# Redesigning a nanobody against a bacterial acylphosphatase

A phenylalanine sits at the end of a strand near the C-terminus of this acylphosphatase from Desulfuromonadales, its aromatic ring within reach of a binder. The site runs back along that strand and takes in a short helical stretch and the protein's N-terminus. The binder is a 120-residue nanobody. Every verdict on binding comes from a predicted interface, so structures and outcomes alike are computed, not measured.

Target sequence: MSCFAHQYADEDYLRVLLTIRGQVQGVSFRKQALKRALELNVSGWIKNLDDGSVQGCLEGAAPDVEELLQWCSLGPEPARVQSIESEFHDYAGEFDGFYIIYPD

Starting nanobody: QVQLQESGGGLVQAGGSLRLSCAASGSTPNILIMGWYRQAPGKQRELVAHSDLGGNTEYADSVKGRFTISRDNAKNTVYLQMNSLKPEDTAVYYCNALKAKSPYTLILYWGQGTQVTVSS

In silico complex, binder last:
Amino acid sequence: MSCFAHQYADEDYLRVLLTIRGQVQGVSFRKQALKRALELNVSGWIKNLDDGSVQGCLEGAAPDVEELLQWCSLGPEPARVQSIESEFHDYAGEFDGFYIIYPD
Amino acid sequence: QVQLQESGGGLVQAGGSLRLSCAASGSTPNILIMGWYRQAPGKQRELVAHSDLGGNTEYADSVKGRFTISRDNAKNTVYLQMNSLKPEDTAVYYCNALKAKSPYTLILYWGQGTQVTVSS
């Protein structure tokens, strides 16, 4: 996680709202993100948006969130990530796990 | 809103050199980091090199001493000079750029990639 780590290296905990654009739906993105979030002890959620993007919120220890962000910037093998927008917020400890949110 | 266009890839014999370029266009203010990644068939995409606005650089161990990243901030362009090329450098090379949209919002953009093939 070289790019993101240098921007917020002083924080112990992070909360990041992300939007991932490209060929990112229908490629198991959310399922694979859930697996990795659980392995990294990152909490929050991920969902598909109607415009074809994937949105999520990541909370956790800074190195773990940065590692998950790095993975999200590439996505699973079938995915073609064109961009990832990451909005950093104060850590809130809001979530007790990581969840896929379905539309509706 | 940033488009990245890689160029300079191609076929080269082992021991040869190539220079890759990546130009950013569109909404280019506040591009903090530009870099090069590569992906060989069946492998994960890996960092090759990146450079920040201050000229600080980082290289993968496998390319140190052979590759040099440089950046022209006025042109929003990053270059990768690749010397002493080996067959194992064969990959698609991707440019990326990390832009600050605001103090709290970062956007990472990827280019489409350029093929580098090093023949023995």

Residues are numbered sequentially along each chain, not by an antibody scheme. In the starting model, the nanobody's CDR3 lies alongside the target strand. Its Y104, L106 and L108, followed by framework W110, form backbone hydrogen bonds with the target's F88, S86, I84 and Q82, respectively. All substitutions are in the nanobody, and each variant is built on and compared with the working design, the best one so far.

1. The first variant is E58K/L106Y. E58, in CDR2, only grazes the target's H6, while L106 rests against Q7, Y8 and F88. Computed binding goes down, and the starting design stays. K58 has no lasting target contact. Y106 keeps its backbone bond but loses Y8, and the nanobody's L98 loses Q7. The tyrosine may fit less well here, though the charge reversal could also contribute.

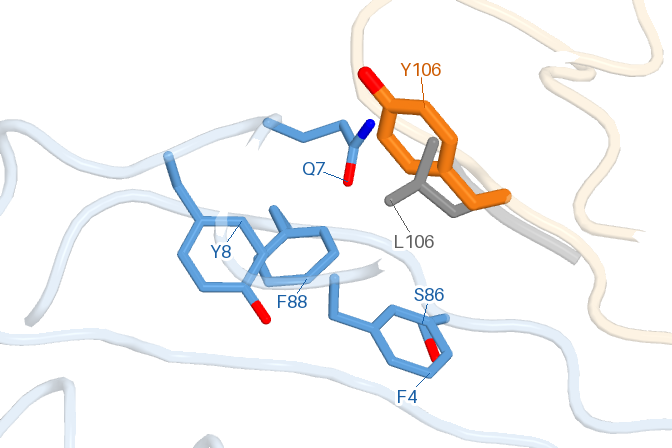
L106Y beside target residues F4, Q7, Y8, S86 and F88, with the old side chain gray, the new one orange and the target's residues blue. The close-ups each come from a single predicted structure, whose polar contacts are dashed; only those that persist from model to model count as bonds in the text.

2. Y104T/L106F changes Y104, which holds the target's F88 through its backbone, and the same leucine beside Q7, Y8 and F88. The pair is expected to enhance affinity and becomes the working design. T104 preserves the backbone bond, while F106 keeps the leucine's partners and adds F4. A nonpolar ring plausibly suits these aromatic neighbors, but removing the tyrosine at 104 may help too.

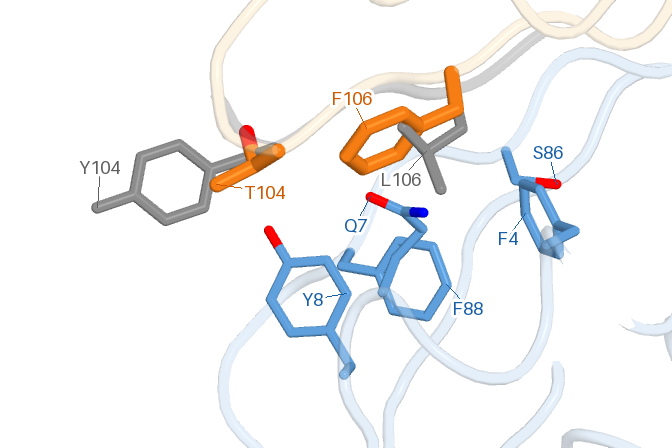
L106F and Y104T with target residues F4, Q7, Y8, S86 and F88.

3. In T105K/F106N, the outgoing threonine lies against the target's E85 and E87, and the phenylalanine against F4, Q7, Y8 and F88. Predicted binding is essentially unchanged, so the working design stands. N106 retains only its backbone bond. K105 forms a salt bridge with E85 as the nanobody's K101 loses its own, and L98 picks up A5. These gains may offset the missing ring.

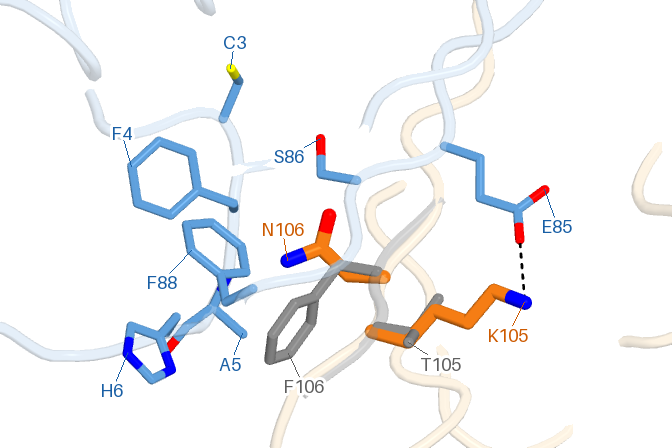
F106N and T105K near the target's C3 to H6, E85, S86 and F88.

4. Next comes T104I/Y109S. T104 is backbone-bonded to the target's F88, and Y109, at the end of CDR3, leans on S83. This is predicted to diminish binding and is dropped. I104 adds contact with E87, and the nanobody's T105 hydrogen-bonds to that glutamate, but S109 only brushes Q82 and S83. Losing the tyrosine's broad surface may outweigh the additions.

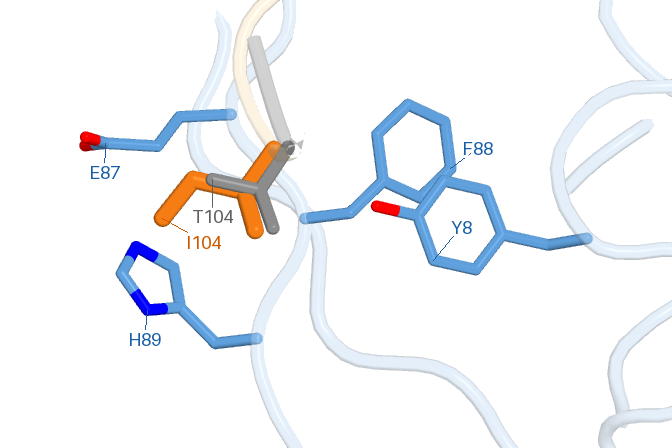
T104I with target residues Y8, E87, F88 and H89.

5. T105V/I107V alters two residues on the same face of the CDR3 strand: T105 touches the target's E85 and E87, and I107 touches E85. Computed binding goes up, and both valines are carried forward. Their partners are the same as before, so the contacts do not explain the gain. Valine favors extended backbones, but so do the residues it replaces.

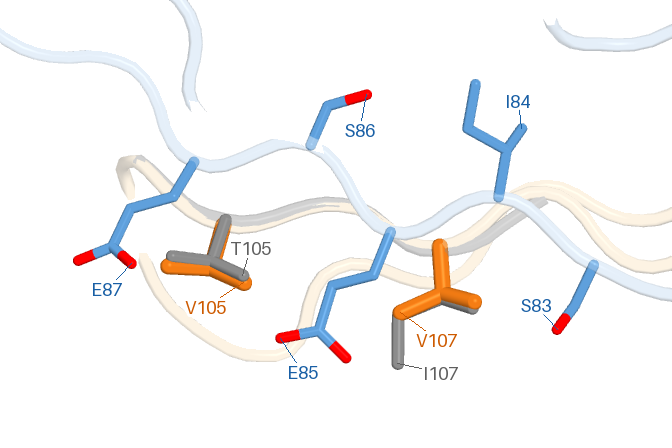
T105V and I107V along the target strand from S83 to E87.

6. F106L/Y109H replaces two aromatics. In the current model F106 sits mainly against the target's F88, and Y109 against S83. Computed binding falls sharply, and neither substitution is kept. L106 touches Q7 and F88, and H109 still meets S83. With the partners largely preserved, the size of the drop is unexplained, though smaller side chains may bury less surface.

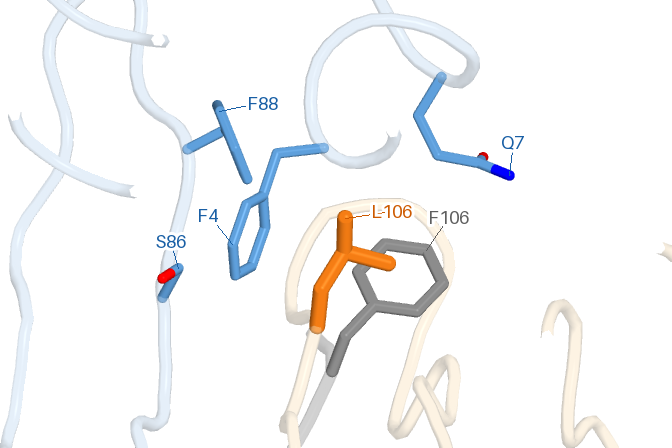
F106L among target residues F4, Q7, S86 and F88.

7. T104Y/Y109L restores the original tyrosine at the position bonded to the target's F88 and exchanges the one resting on S83. The variant is expected to reduce affinity greatly and is set aside. Y104 makes the same backbone bond with no added contact, while L109 scarcely reaches Q82 and S83. Leucine may be a poor stand-in for a flat ring against this polar stretch.

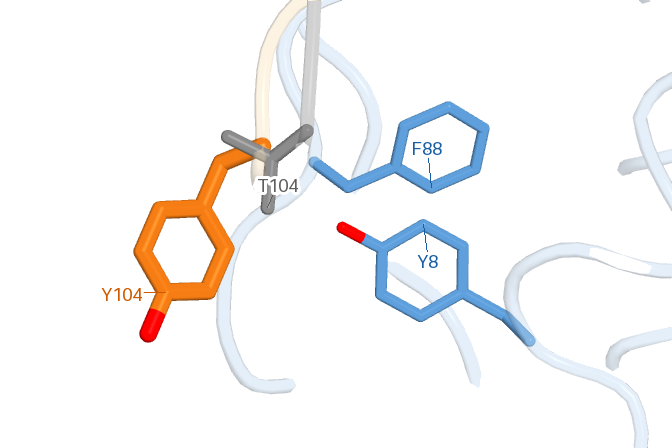
T104Y beside the target's Y8 and F88.

8. L108D/Y109L changes adjacent residues. L108 meets the target's I84 with both backbone and side chain, and Y109 covers S83. Predicted binding drops steeply, leaving the working design in place. The model finds no reliable arrangement for the complex, so new contacts cannot be read. A charged aspartate beside nonpolar I84 is a likely liability, on top of the lost tyrosine.

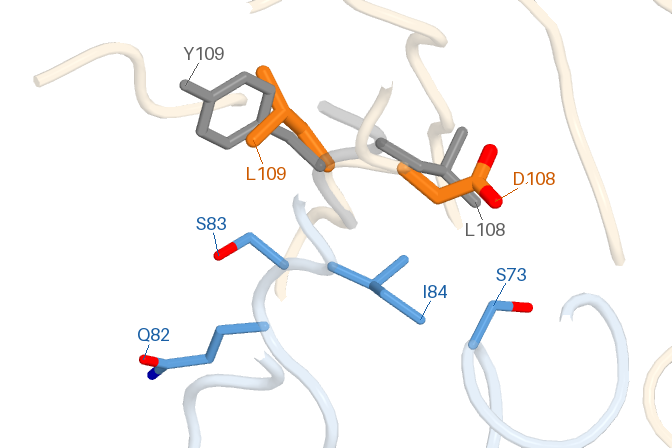
L108D and Y109L laid onto the earlier design's pose, with target residues S73, Q82, S83 and I84.

9. F106Y/Y109P adds a hydroxyl to the ring against the target's F88 and puts proline in place of the ring against S83. A large loss of binding is predicted, and the variant is discarded. Its placement on the target is uncertain. Proline restricts the backbone and could distort the strand between the nanobody's L108 and W110, both of which pair with the target.

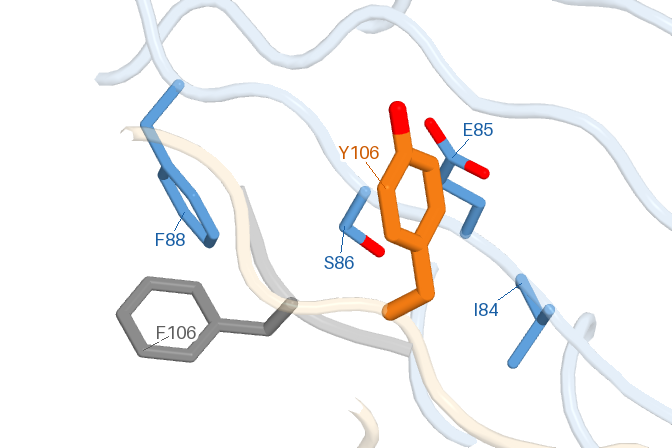
F106Y laid onto the earlier design's pose, near target residues I84, E85, S86 and F88.

10. With T104S/Y109Q, the threonine bonded to the target's F88 loses a methyl group, and the tyrosine on S83 becomes an amide. Computed binding declines, so nothing is carried forward. S104 keeps the backbone bond, and Q109 hydrogen-bonds to the backbone of Q82. The nanobody's F106 also gains Y8, and W110 lies closer against Q82. These additions may not repay the lost contact with S83.

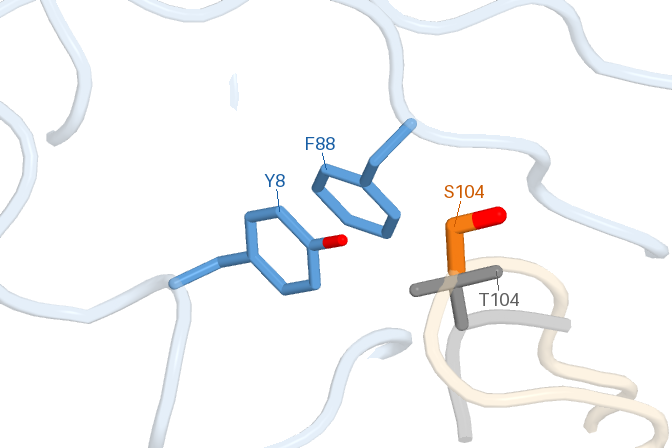
T104S with target residues Y8 and F88.

11. V105P/L108I replaces the valine lying across the target's E85 and E87 and the leucine against I84. The pair is predicted to diminish binding severely and is not adopted. No dependable bound structure emerges. Proline in the middle of the paired strand is the likelier cause, although isoleucine's different branching could also matter.

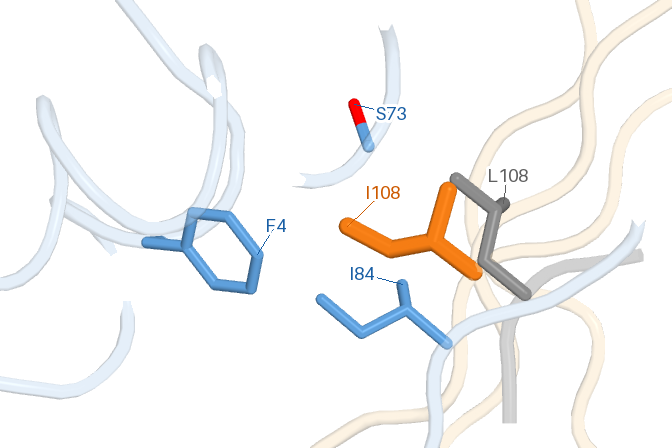
L108I near the target's F4, S73 and I84.

12. T104S/L108F tries serine again opposite the target's F88, now with a ring replacing the leucine against I84. Computed binding holds about level, and the working design is retained. Both backbone bonds survive, F108 extends to C3 and F4, and the nanobody's F106 gains Y8. Position 108 appears to have room for a larger nonpolar group. Serine at 104 also looks tolerable, which points toward Y109Q as the cost in variant 10.

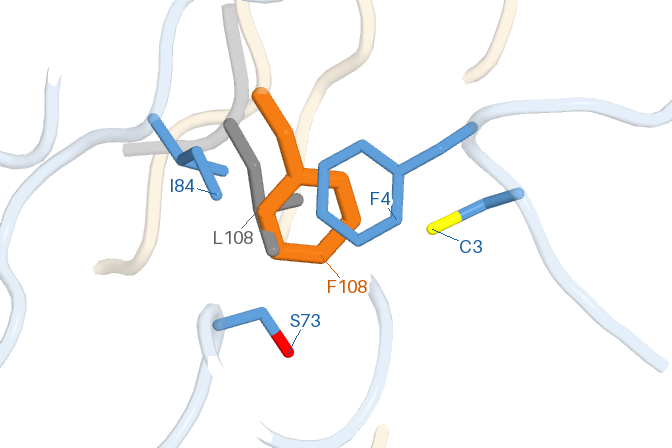
L108F with target residues C3, F4, S73 and I84.

13. F106T/Y109D puts small polar residues where rings meet the target's F88 and S83. Expected affinity is much lower, and the variant is dropped. T106 keeps only its backbone bond, D109 hardly touches Q82 and S83, and the nanobody's L108 loses side-chain contact with I84. Thinner packing probably contributes, and aspartate may be unwelcome near an already acidic strand.

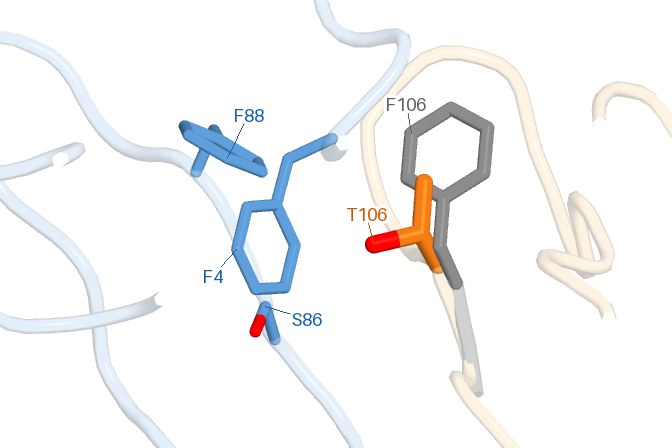
F106T beside target residues F4, S86 and F88.

14. F106W/Y109N enlarges the ring against the target's F88 and shrinks the residue over S83. This is expected to reduce affinity, so the working design continues. W106 reaches F4, Q7, Y8 and F88, while N109 makes only glancing contact with Q82 and S83. The tryptophan seems to be accommodated, making the missing tyrosine a plausible source of the loss.

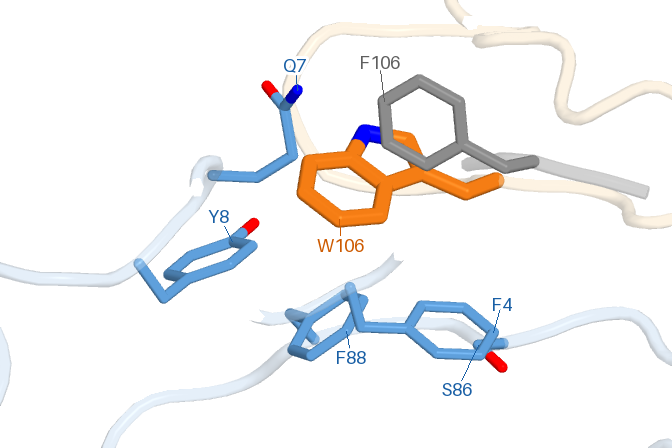
F106W among the target's F4, Q7, Y8, S86 and F88.

15. F106L/L108P changes the residues that touch the target's F88 and I84 and pair with the backbones of S86 and I84. Computed binding goes down by a wide margin, and both substitutions are left behind. The complex cannot be modelled with confidence. Proline has no amide hydrogen to donate, so it would be expected to disrupt the pairing with I84.

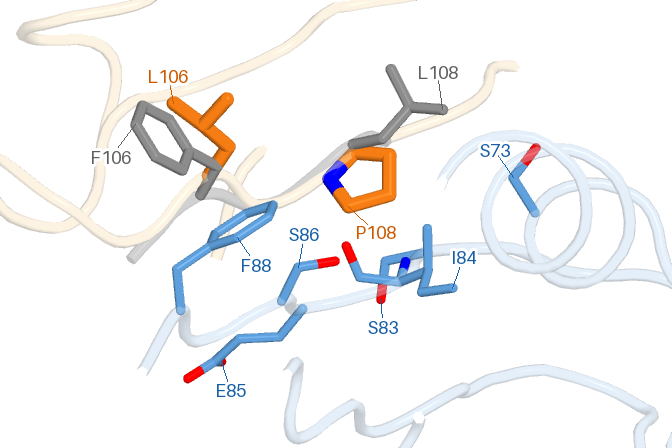
F106L and L108P laid onto the earlier design's pose, with target residues S73, S83 to S86 and F88.

16. L53E/V105T combines a CDR2 position that has no persistent target contact with a return to threonine beside the target's E85 and E87. It is predicted to boost binding and becomes the working design. E53 also stays off the interface, and T105 touches E85 alone. Elsewhere, the nanobody's P103 gains a backbone hydrogen bond to Q7, and F106 regains Y8. CDR3 may sit better against the target's N-terminal segment, but neither substitution can be credited separately.

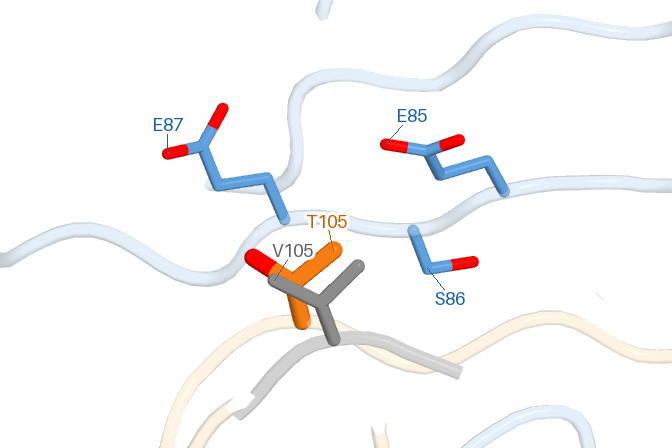
V105T with target residues E85, S86 and E87.

17. K101I/V107I changes two CDR3 partners of the target's E85: K101 forms a salt bridge with it, and V107 rests against it. Predicted affinity barely moves, and the pair is not taken up. I101 loses touch with the target, while I107 still meets E85. The nanobody's I33 and L108 gain C3 and F4, respectively, as P103 loses Q7 and F106 loses Y8. The trades may roughly cancel.

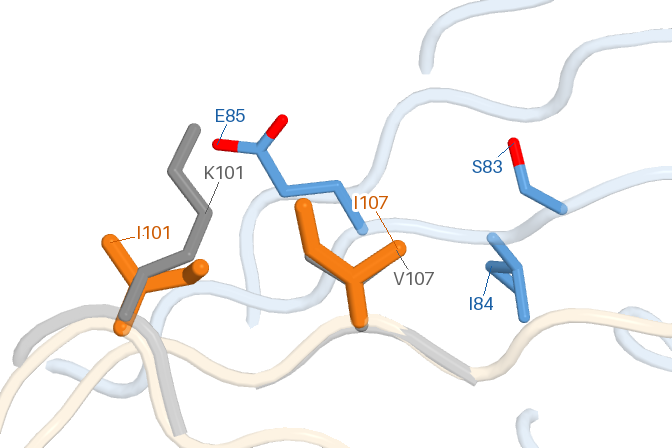
V107I and K101I near the target's S83, I84 and E85.

18. K101N/T104N places asparagine at the lysine paired with the target's E85 and at the threonine bonded to F88. Computed binding stays much the same, as does the working design. N101 makes no stable contact, while N104 keeps the backbone pairing and adds a side-chain hydrogen bond to the backbone of F88. The salt bridge again looks dispensable, perhaps because exposed charges are already well solvated.

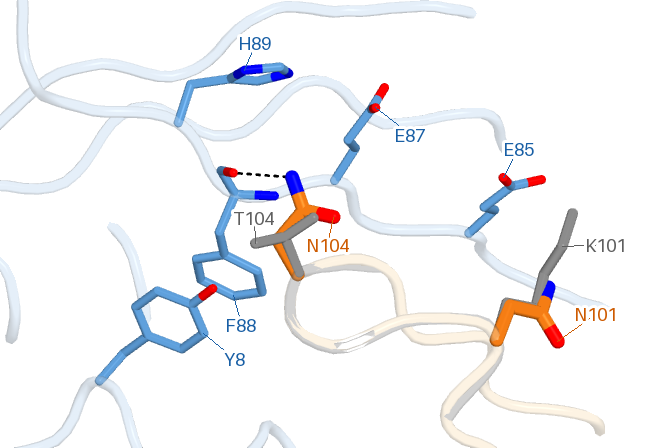
T104N and K101N with target residues Y8, E85, E87, F88 and H89.

19. T104R/Y109L puts a long, positive side chain opposite the target's F88 and leucine in place of the tyrosine on S83. The combination is predicted to diminish binding and is not kept. R104 forms a salt bridge with D90, but L109 only skims Q82 and S83. The nanobody's L108 gains F4, while L98 loses C3 and P103 loses Q7. The new charge pair apparently cannot cover the losses.

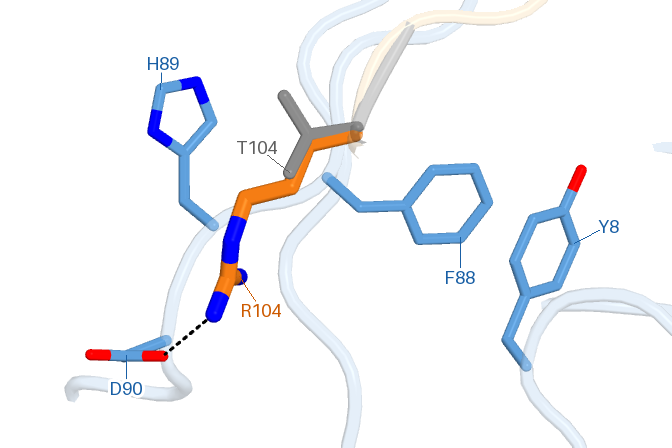
T104R beside target residues Y8, F88, H89 and D90.

The best design overall is variant 16, which differs from the start by L53E/Y104T/L106F/I107V. Its predicted binding is far better than the starting nanobody's, and its interface is modelled with confidence.

Final nanobody: QVQLQESGGGLVQAGGSLRLSCAASGSTPNILIMGWYRQAPGKQRELVAHSDEGGNTEYADSVKGRFTISRDNAKNTVYLQMNSLKPEDTAVYYCNALKAKSPTTFVLYWGQGTQVTVSS

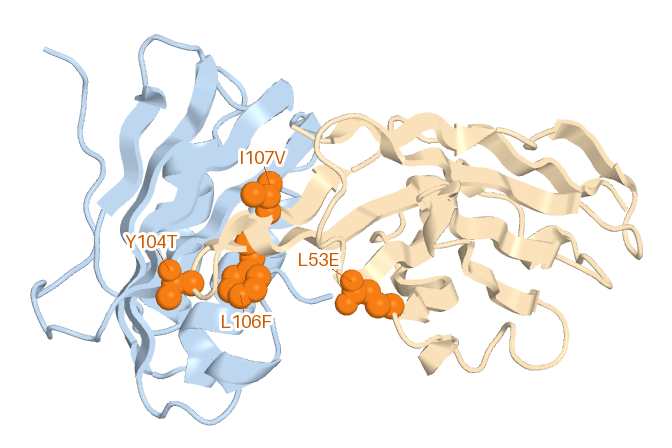
The whole final complex, with the target pale blue, the nanobody pale orange and the side chains that differ from the start shown as orange spheres.

## What this target wants from a binder

The predictions favor an unbroken strand, with nanobody positions 104, 106, 108 and 110 pairing with the backbones of the target's F88, S86, I84 and Q82. Every variant with proline in this stretch loses much of its computed binding.

Among the side chains, they favor phenylalanine at 106, where it meets the target's A5, Q7, Y8 and F88 in the final model, although asparagine is tolerated alongside K105. Position 108 suits leucine or phenylalanine against I84 and the N-terminus. Tyrosine is preferred at 109, over S83: every variant replacing it has lower predicted binding, though each also carries another substitution. Framework W110, never varied, rests against the target's L74 and V81 and hydrogen-bonds to the backbone of S73.

Small polar residues suit 104, and threonine or valine at 105 and valine or isoleucine at 107 lie comfortably beside the target's E85. The best design also carries E53, for which the contacts offer no direct explanation. Salt bridges at the edge of the site appear optional. The predictions argue against trading away Y109, putting a charge at 108 or kinking the paired strand.